Scientist: The surface this nanobody covers is mostly loops, with hydrophobic side chains set among charged ones. It belongs to the metalloprotease TldD/E C-terminal domain-containing protein of a Candidatus Bathyarchaeota archaeon.

The target sequence is: MEGRRRSWLSQPLGAGKTEGGRTAVILGQPALLSILSYTLVPALKADNVQRGRSPLKGRIGEKVFSPLLTLVDDGLLEGGLNTSSFDDEGVPSQRTPLIDRGVLIGFLYDHYRASKEEVESTGNAVRPASYASTPVIEPSNLVVKPSSLSPEGLLAETGRGFYVPYVQGAHSSNPESGEFSVVAAPVWLVEKGSLARPVRSIMLAGTVYGLLENLSGLASNVRAFGSLVAPWVSVEEVRVIGG

The starting nanobody is: EVQLVESGGGVVQPGGSLRLSCAASGFSFSRYVMYWYRQAAGIERELIASIGPRGKTWYVKSVKGRFTISRDNSENTMYLQMNSLRAEDTGLYYCAKSPVEYGRRPSPDDDLLDYWGQGTLVTVSS

Folding the sequences together gives this model.
């Protein structure tokens, strides 16, 4: 894995666009964080939910995602980048289940948004240093529960597809619908259950809800990347353009 | 009190079939997502199938096409029809429920603990 970024930063020569196809994709931690940050994460913030800007509004207890997905916001995670004793409103940091085996469990709250629903704050209030004292809701450490399957095992189960460590353009996603359209470069082919040669850039498109519904595997290689603590994940039926 | 009782296990030959049942009580069964797990000796429980309150199903890749999950909300019972059984399907089979019911957000007073029964043993051997 080491060195892939440096050897794969150039665009493939002679690349042409093809009609969209659907294939398996393994997302590395940076790619996963990028997509989630501009789609799922905003949808899990109580202020967006209460304003009607989240497709998850009213869906607590509903199976919205693959049952392979368990996601927790853990403000007490040892060694976590965003671990602290309390949030910027003095609420103790907590472990907040968000998704349990594909079922939506809850949202992230500051005090104001919690009081509007007569629930407790989840300890996710942050006061940006360059702005007034008004807090915003932010995740602490978003933890995706791994499996015991090695990264090599995940490649073997996937068989054919793409390994996507990074994406660009996630900031232009639609947080209210969960739609994304991103460029993956560098990209590796997955053939016969192993990483093969790097290929020209590809585009990935869809909604985060379709993506996470089609989550087909998780590996054991947990790594922290920004606020995300996750393994590699595989997703089937991803819309891919180019390559 | 939540109770989940698995039944229907037994010994079968490879290629055979079994139908498991999960009898549920102590909660509003129709409002929960239900799961089947299996556990082979020395291995952690593996989630293999789920079914939502309105019947939406999911299967892990190793059983998809061979196993069928279903529910009868009038009988508070979930089923797993297992066809084309293989040696690797041998293990204890457990049912489970989601921690929250459909349409109701959890409160601090809610019990989010997992509930497990004794399981039902499936042995696939010649």
């Amino acid at each position: 894995m080491e060195g892939r970024r440096r050897s794969w930063l150039s665009q493939p020569l002679g690349a042409g666009k093809t009609e969209g196809g659907r294939t398996a994709v393994i997302l590395g931690q940076p790619a996963l964080l990028s997509i989630l940050s501009y789609t799922l994460v905003p949808a899990l913030k109580a202020d967006n939910v209460q304003r009607g800007r989240s497709p998850l509004k009213g869906r607590i207890g509903e199976k919205v995602f693959s049952p392979l997905l368990t996601l927790v916001d853990d403000g007490l995670l040892e060694g976590g980048l965003n671990t602290s004793s309390f949030d910027d409103e003095g609420v103790p940091s907590q472990r907040t289940p968000l998704i349990d085996r594909g079922v939506l469990i809850g949202f992230l709250y500051d005090h104001y948004r919690a009081s509007k629903e007569e629930v407790e704050s989840t300890g996710n209030a942050v006061r940006p240093a360059s702005y007034a004292s008004t807090p915003v809701i932010e995740p602490s450490n978003l933890v995706v529960k791994p499996s015991s399957l090695s990264p090599e095992g995940l490649l073997a189960e996937t068989g054919r597809g793409f390994y996507v460590p990074y994406v660009q353009g996630a900031h232009s996603s639609n947080p209210e619908s969960g739609e994304f359209s991103v460029v993956a470069a560098p990209v590796w082919l997955v053939e016969k259950g192993s990483l093969a040669r790097p290929v020209r850039s590809i585009m990935l498109a869809g909604t985060v809800y379709g993506l996470l519904e089609n989550l087909s595997g998780l590996a054991s290689n947990v790594r922290a990347f920004g606020s995300l603590v996750a393994p590699w994940v595989s997703v089937e039926e991803v819309r891919v353009i180019g390559g | 009190e939540v109770q989940l009782v698995e039944s229907g296990g037994g010994v079968v030959q490879p290629g055979g079939s079994l139908r498991l049942s999960c009898a549920a009580s102590g909660f509003s069964f129709s409002r929960y997502v239900m799961y089947w797990y299996r556990q082979a000796a020395g291995i952690e429980r593996e989630l293999i199938a789920s079914i939502g309150p309105r019947g939406k199903t999911w299967y892990v890749k190793s059983v998809k096409g061979r196993f069928t999950i279903s529910r009868d909300n009038s009988e508070n019972t979930m089923y797993l029809q297992m066809n084309s059984l293989r040696a690797e399907d041998t293990g204890l089979y457990y049912c489970a429920k989601s921690p929250v019911e459909y349409g109701r957000r959890p409160s601090p007073d809610d019990d989010l603990l997992d509930y497990w029964g004794q399981g039902t043993l499936v042995t696939v051997s010649s």

Colleague: Every structure and outcome here is computed, and none has been tested experimentally. Numbering runs sequentially along each chain, without an antibody scheme. Each design is built on, and compared with, the best so far, the incumbent.

Scientist: The binder's Arg105, in CDR3, rests against target Val119, makes a salt bridge with target Glu117 and hydrogen-bonds to that residue's backbone. What does p.Arg105His do?

Colleague: Predicted binding is essentially unchanged, so the incumbent stays. Histidine lies against target Ile60 and Phe107 and hydrogen-bonds to Tyr109 and Glu117, which may compensate for the lost salt bridge.

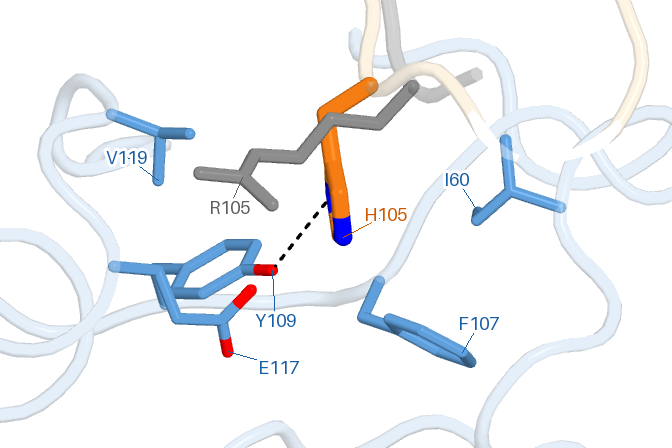
The p.Arg105His site, with the old side chain gray, the new one orange, and target Ile60, Phe107, Tyr109, Glu117 and Val119 blue. Here and below, any dashes link polar atoms that lie close in one sampled model; the discussion ignores those that don't recur across predictions.

Scientist: Its CDR3 neighbor Arg104 only grazes target Ile60. What about p.Arg104Phe?

Colleague: That is a much poorer predicted binder, with no reliable placement on the target. Arginine's sparse contacts don't explain why.

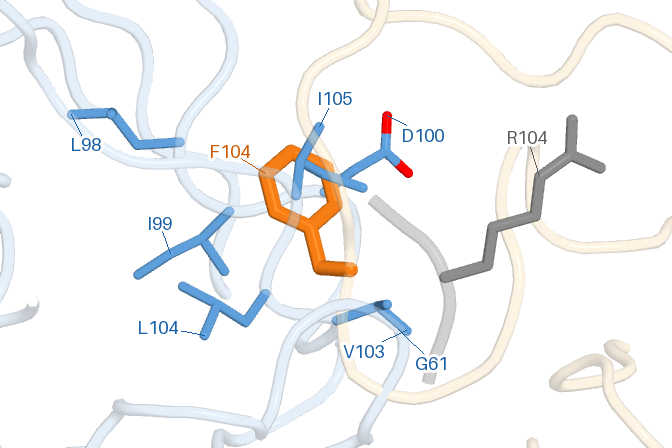
The p.Arg104Phe variant laid onto the incumbent's pose, with target residues including Gly61, Asp100, Val103 and Ile105.

Scientist: In CDR2, Ser50 brushes target Lys63 and Pro67. How does p.Ser50Tyr fare?

Colleague: It is predicted to be severely damaging. The bound arrangement becomes uncertain, perhaps because an aromatic ring cannot fit where serine sits.

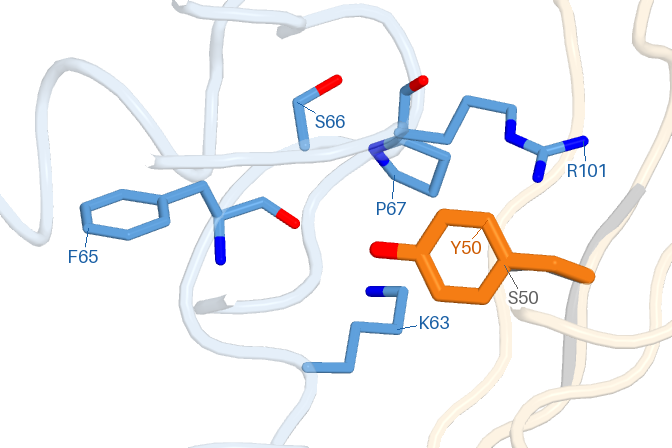
The p.Ser50Tyr variant laid onto the incumbent's pose, beside target Lys63, Phe65, Ser66, Pro67 and Arg101.

Scientist: Trp58, also in CDR2, lies against target Pro67 and Leu68. What happens with p.Trp58Met?

Colleague: Predicted binding is greatly reduced, and no dependable complex emerges. Methionine is hydrophobic too, but its flexible chain probably cannot replace the broad, flat ring that suits a proline surface.

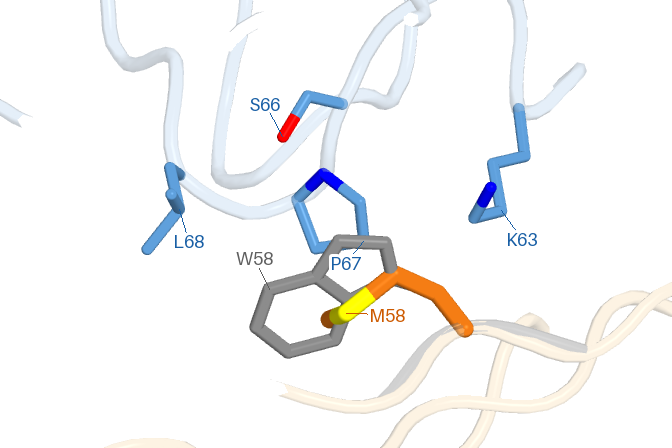
The p.Trp58Met variant laid onto the incumbent's pose, near target Lys63, Ser66, Pro67 and Leu68.

Scientist: Tyr102 in CDR3 contacts target Gly61 and Glu62. What does p.Tyr102Glu give?

Colleague: A better predicted binder, which becomes the incumbent. Glutamate touches the same residues, even though it brings a negative charge close to target Glu62. The ring appears dispensable, but the contacts don't account for the gain.

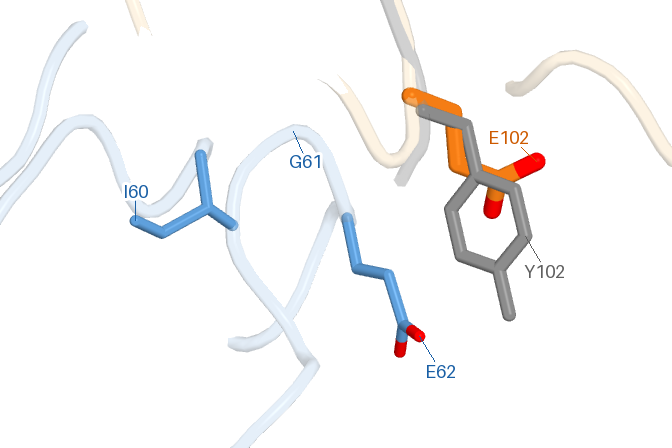
The p.Tyr102Glu site with target Ile60, Gly61 and Glu62.

Scientist: Pro99 in CDR3 sits against target Asp100 and Ile105. What about p.Pro99Leu?

Colleague: Predicted binding is improved, and the substitution joins p.Tyr102Glu in the incumbent. Leucine keeps only the contact with target Asp100, so extra contacts aren't the explanation. Removing proline's backbone constraint may let the loop settle more comfortably.

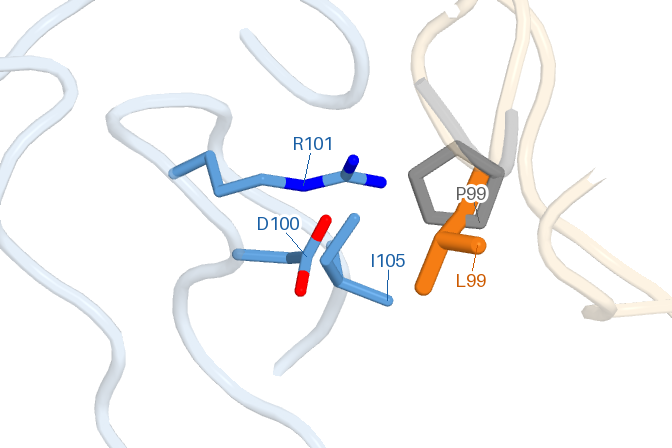
The p.Pro99Leu site with target Asp100, Arg101 and Ile105.

Scientist: The binder's Arg105 now lies along target Ile60, Glu117 and Val119, still forming its salt bridge. How does p.Arg105Pro do?

Colleague: The predicted effect is strongly negative. Proline hardly reaches target Ile60, although binder Lys97 gains a backbone hydrogen bond with target Arg101. Unlike arginine or histidine, proline cannot donate a hydrogen bond to target Glu117, and it may also distort the loop.

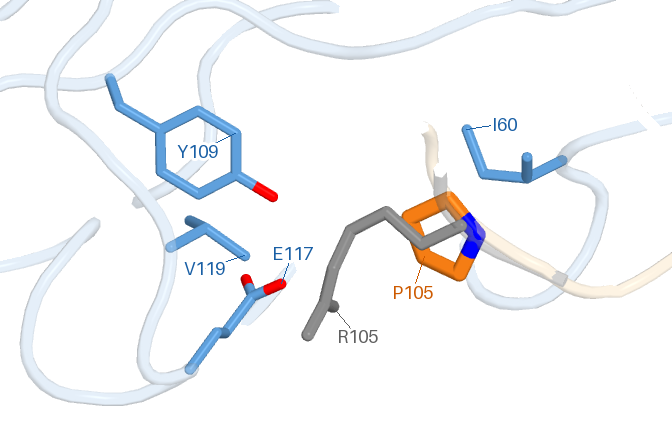
The p.Arg105Pro site with target Ile60, Tyr109, Glu117 and Val119.

Scientist: In this incumbent, binder Ser50 rests on target Pro67. What does p.Ser50Val do?

Colleague: It is predicted to be tolerated, with no clear gain, so serine stays. Valine keeps that contact, while target Lys63 loses touch with binder Val33, meets binder Trp58 and lies near the like charge of binder Lys56. There seems to be room for a small side chain, though not for tyrosine.

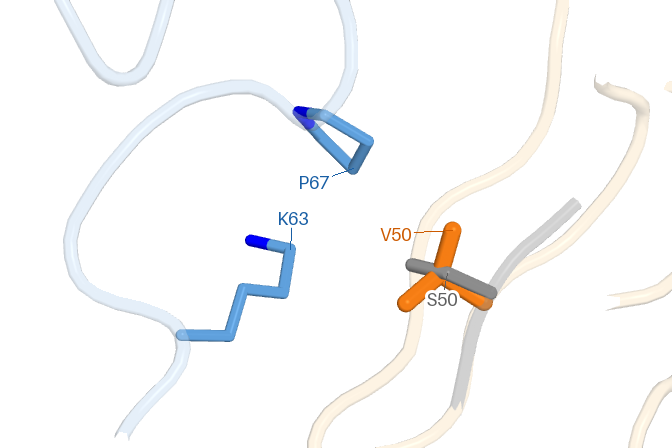
The p.Ser50Val site with target Lys63 and Pro67.

Scientist: Gly103 in CDR3 shares a backbone-to-backbone hydrogen bond with target Ile60. What follows from p.Gly103Glu?

Colleague: It is predicted to weaken binding sharply. The hydrogen bond survives, but the nanobody shifts and its Glu102 leaves target Gly61 and Glu62. Such a close backbone approach probably leaves little space for a side chain.

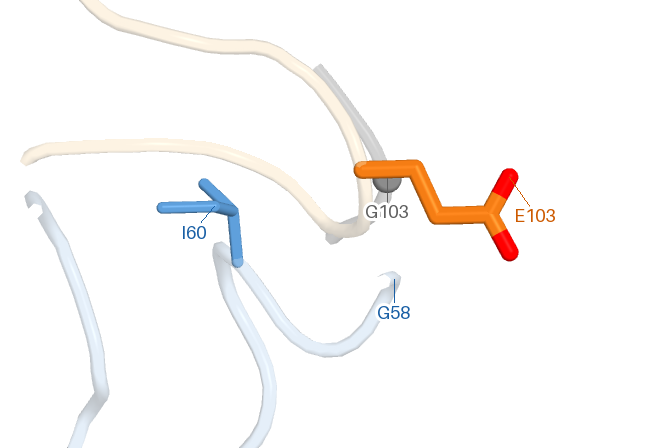
The p.Gly103Glu site with target Gly58 and Ile60.

Scientist: Tyr35 in CDR1 leans on target Arg101 and hydrogen-bonds to its backbone. And p.Tyr35Val?

Colleague: That design is a far poorer predicted binder and cannot be placed with confidence. Valine is short and has no hydroxyl, so it presumably sacrifices both the packing and the hydrogen bond.

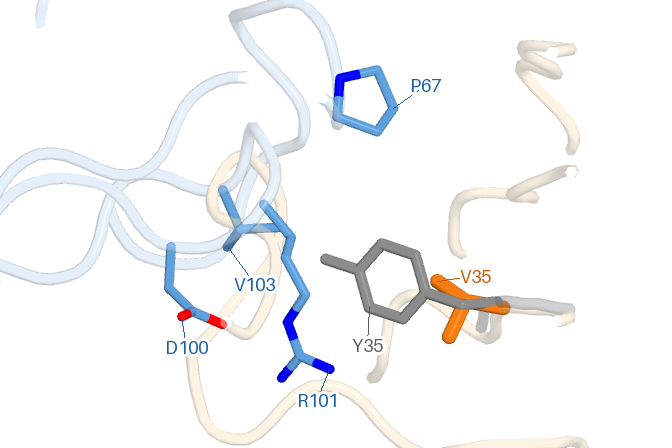
The p.Tyr35Val variant laid onto the incumbent's pose, with target Pro67, Asp100, Arg101 and Val103.

Scientist: Back at binder Gly103, bonded to the backbone of target Ile60, what about p.Gly103Tyr?

Colleague: Predicted binding is heavily reduced, with no trustworthy docked structure. Since glutamate and tyrosine both fare badly, the position likely depends on glycine's small size or backbone freedom.

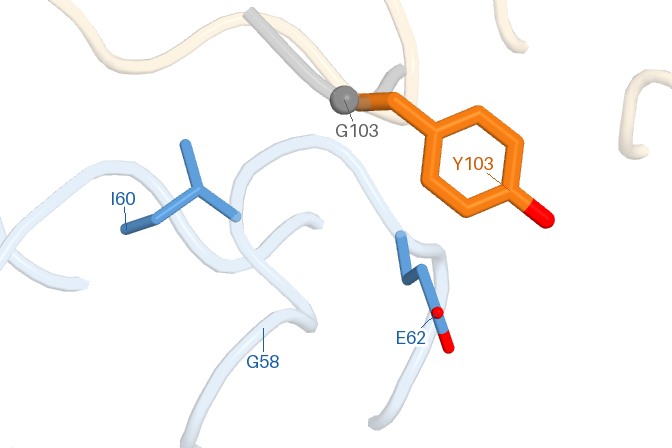
The p.Gly103Tyr site with target Gly58, Ile60 and Glu62.

Scientist: Val33 in CDR1 touches target Lys63 and Val103. How does p.Val33Trp compare?

Colleague: The predicted effect is negative. Tryptophan keeps those contacts, binder Lys97 gains a backbone hydrogen bond with target Arg101, and binder Pro106 meets target Ile105. However, the binder loses Tyr35's hydrogen bond to target Arg101, Ser50's contact with target Pro67 and Lys56's salt bridge to target Glu213. The added bulk seems to unsettle the surrounding interface.

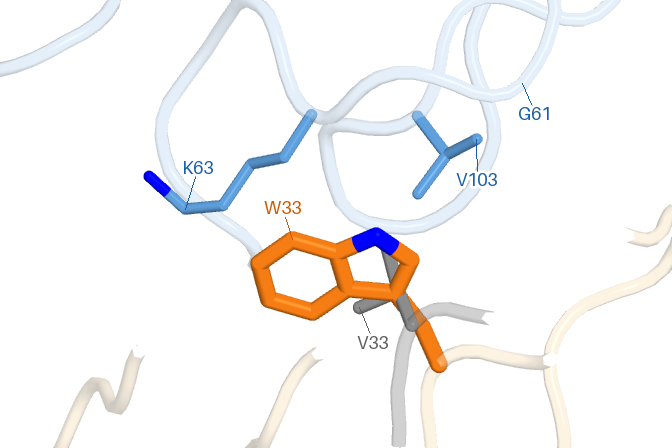
The p.Val33Trp site with target Gly61, Lys63 and Val103.

Scientist: Asp114 in CDR3 forms a salt bridge with target Arg101. What does p.Asp114Gln change?

Colleague: Predicted binding is about unchanged, and the incumbent keeps aspartate. Glutamine only skims target Arg101. The salt bridge may add little because the binder's tyrosines also engage that arginine.

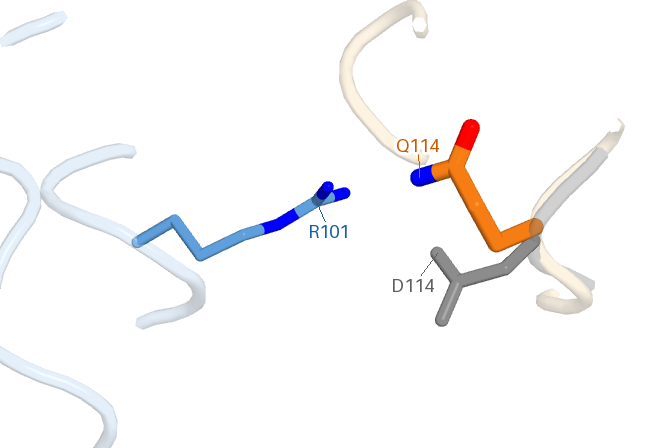
The p.Asp114Gln site with target Arg101.

Scientist: Binder Arg104 still makes only glancing contact with target Ile60. What does p.Arg104Phe do in the present incumbent?

Colleague: It is predicted to be damaging, though less severely than before. Phenylalanine likewise scarcely meets target Ile60. Binder Pro106 gains contact with target Ile105, but binder Glu102 loses target Gly61 and Glu62. Both designs with this substitution may suffer indirectly, through the shape of CDR3.

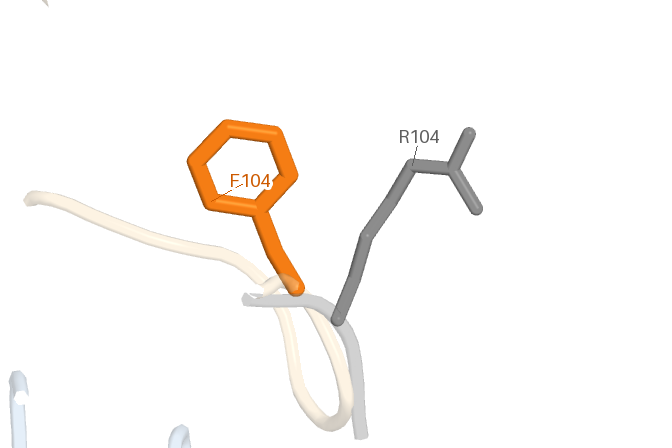
The p.Arg104Phe site, with no target residue close enough to be drawn.

Scientist: Lys56 in CDR2 makes a salt bridge with target Glu213. What happens with p.Lys56Glu?

Colleague: It is predicted to strengthen binding and is carried forward. Glutamate has no persistent target contact, so the reason is uncertain. Lysine lies near target Lys63 in some of the models, and relieving that repulsion may outweigh losing the salt bridge.

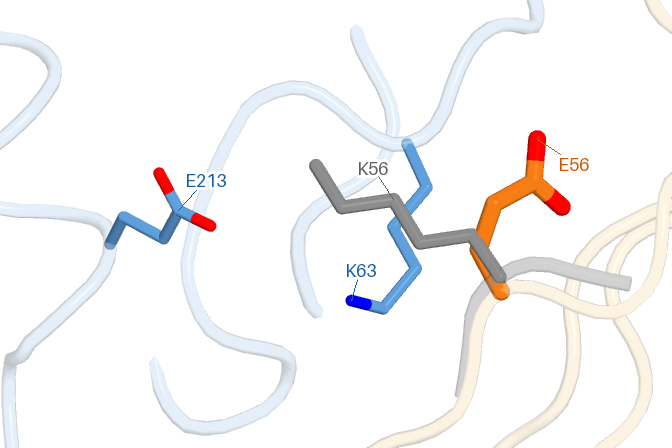
The p.Lys56Glu site with target Lys63 and Glu213.

Scientist: Which design comes out best overall?

Colleague: The one carrying p.Lys56Glu/p.Pro99Leu/p.Tyr102Glu. It is a far better predicted binder than the starting nanobody, and its interface is modelled with confidence. In its framework, Glu44 now hydrogen-bonds to target Ser148, and Lys61 forms a salt bridge with target Glu236.

Its sequence is: EVQLVESGGGVVQPGGSLRLSCAASGFSFSRYVMYWYRQAAGIERELIASIGPRGETWYVKSVKGRFTISRDNSENTMYLQMNSLRAEDTGLYYCAKSLVEEGRRPSPDDDLLDYWGQGTLVTVSS

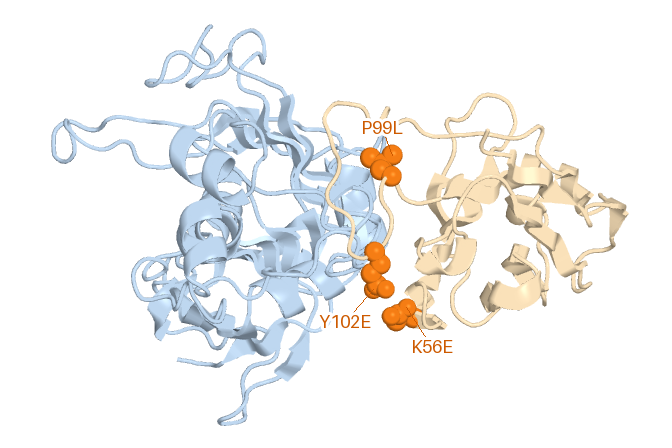
The whole final complex, target pale blue and binder pale orange, with the side chains of p.Lys56Glu/p.Pro99Leu/p.Tyr102Glu as orange spheres.

Scientist: So what does this target want from a binder?

Colleague: The predictions favor aromatic anchors, with binder Tyr35 against target Arg101 and binder Trp58 over target Pro67 and Leu68. In CDR3 they favor Gly103 beside the backbone of target Ile60, and a hydrogen-bond donor at 105, arginine or histidine, reaching target Glu117. They also prefer glutamate at binder positions 56 and 102 and leucine at 99, although none of these side chains gains a new favorable contact. The charge on binder Asp114 appears optional.

They disfavor bulky rings at binder positions 33 and 50, phenylalanine at 104, proline at 105, a side chain at 103, and smaller replacements for either aromatic anchor.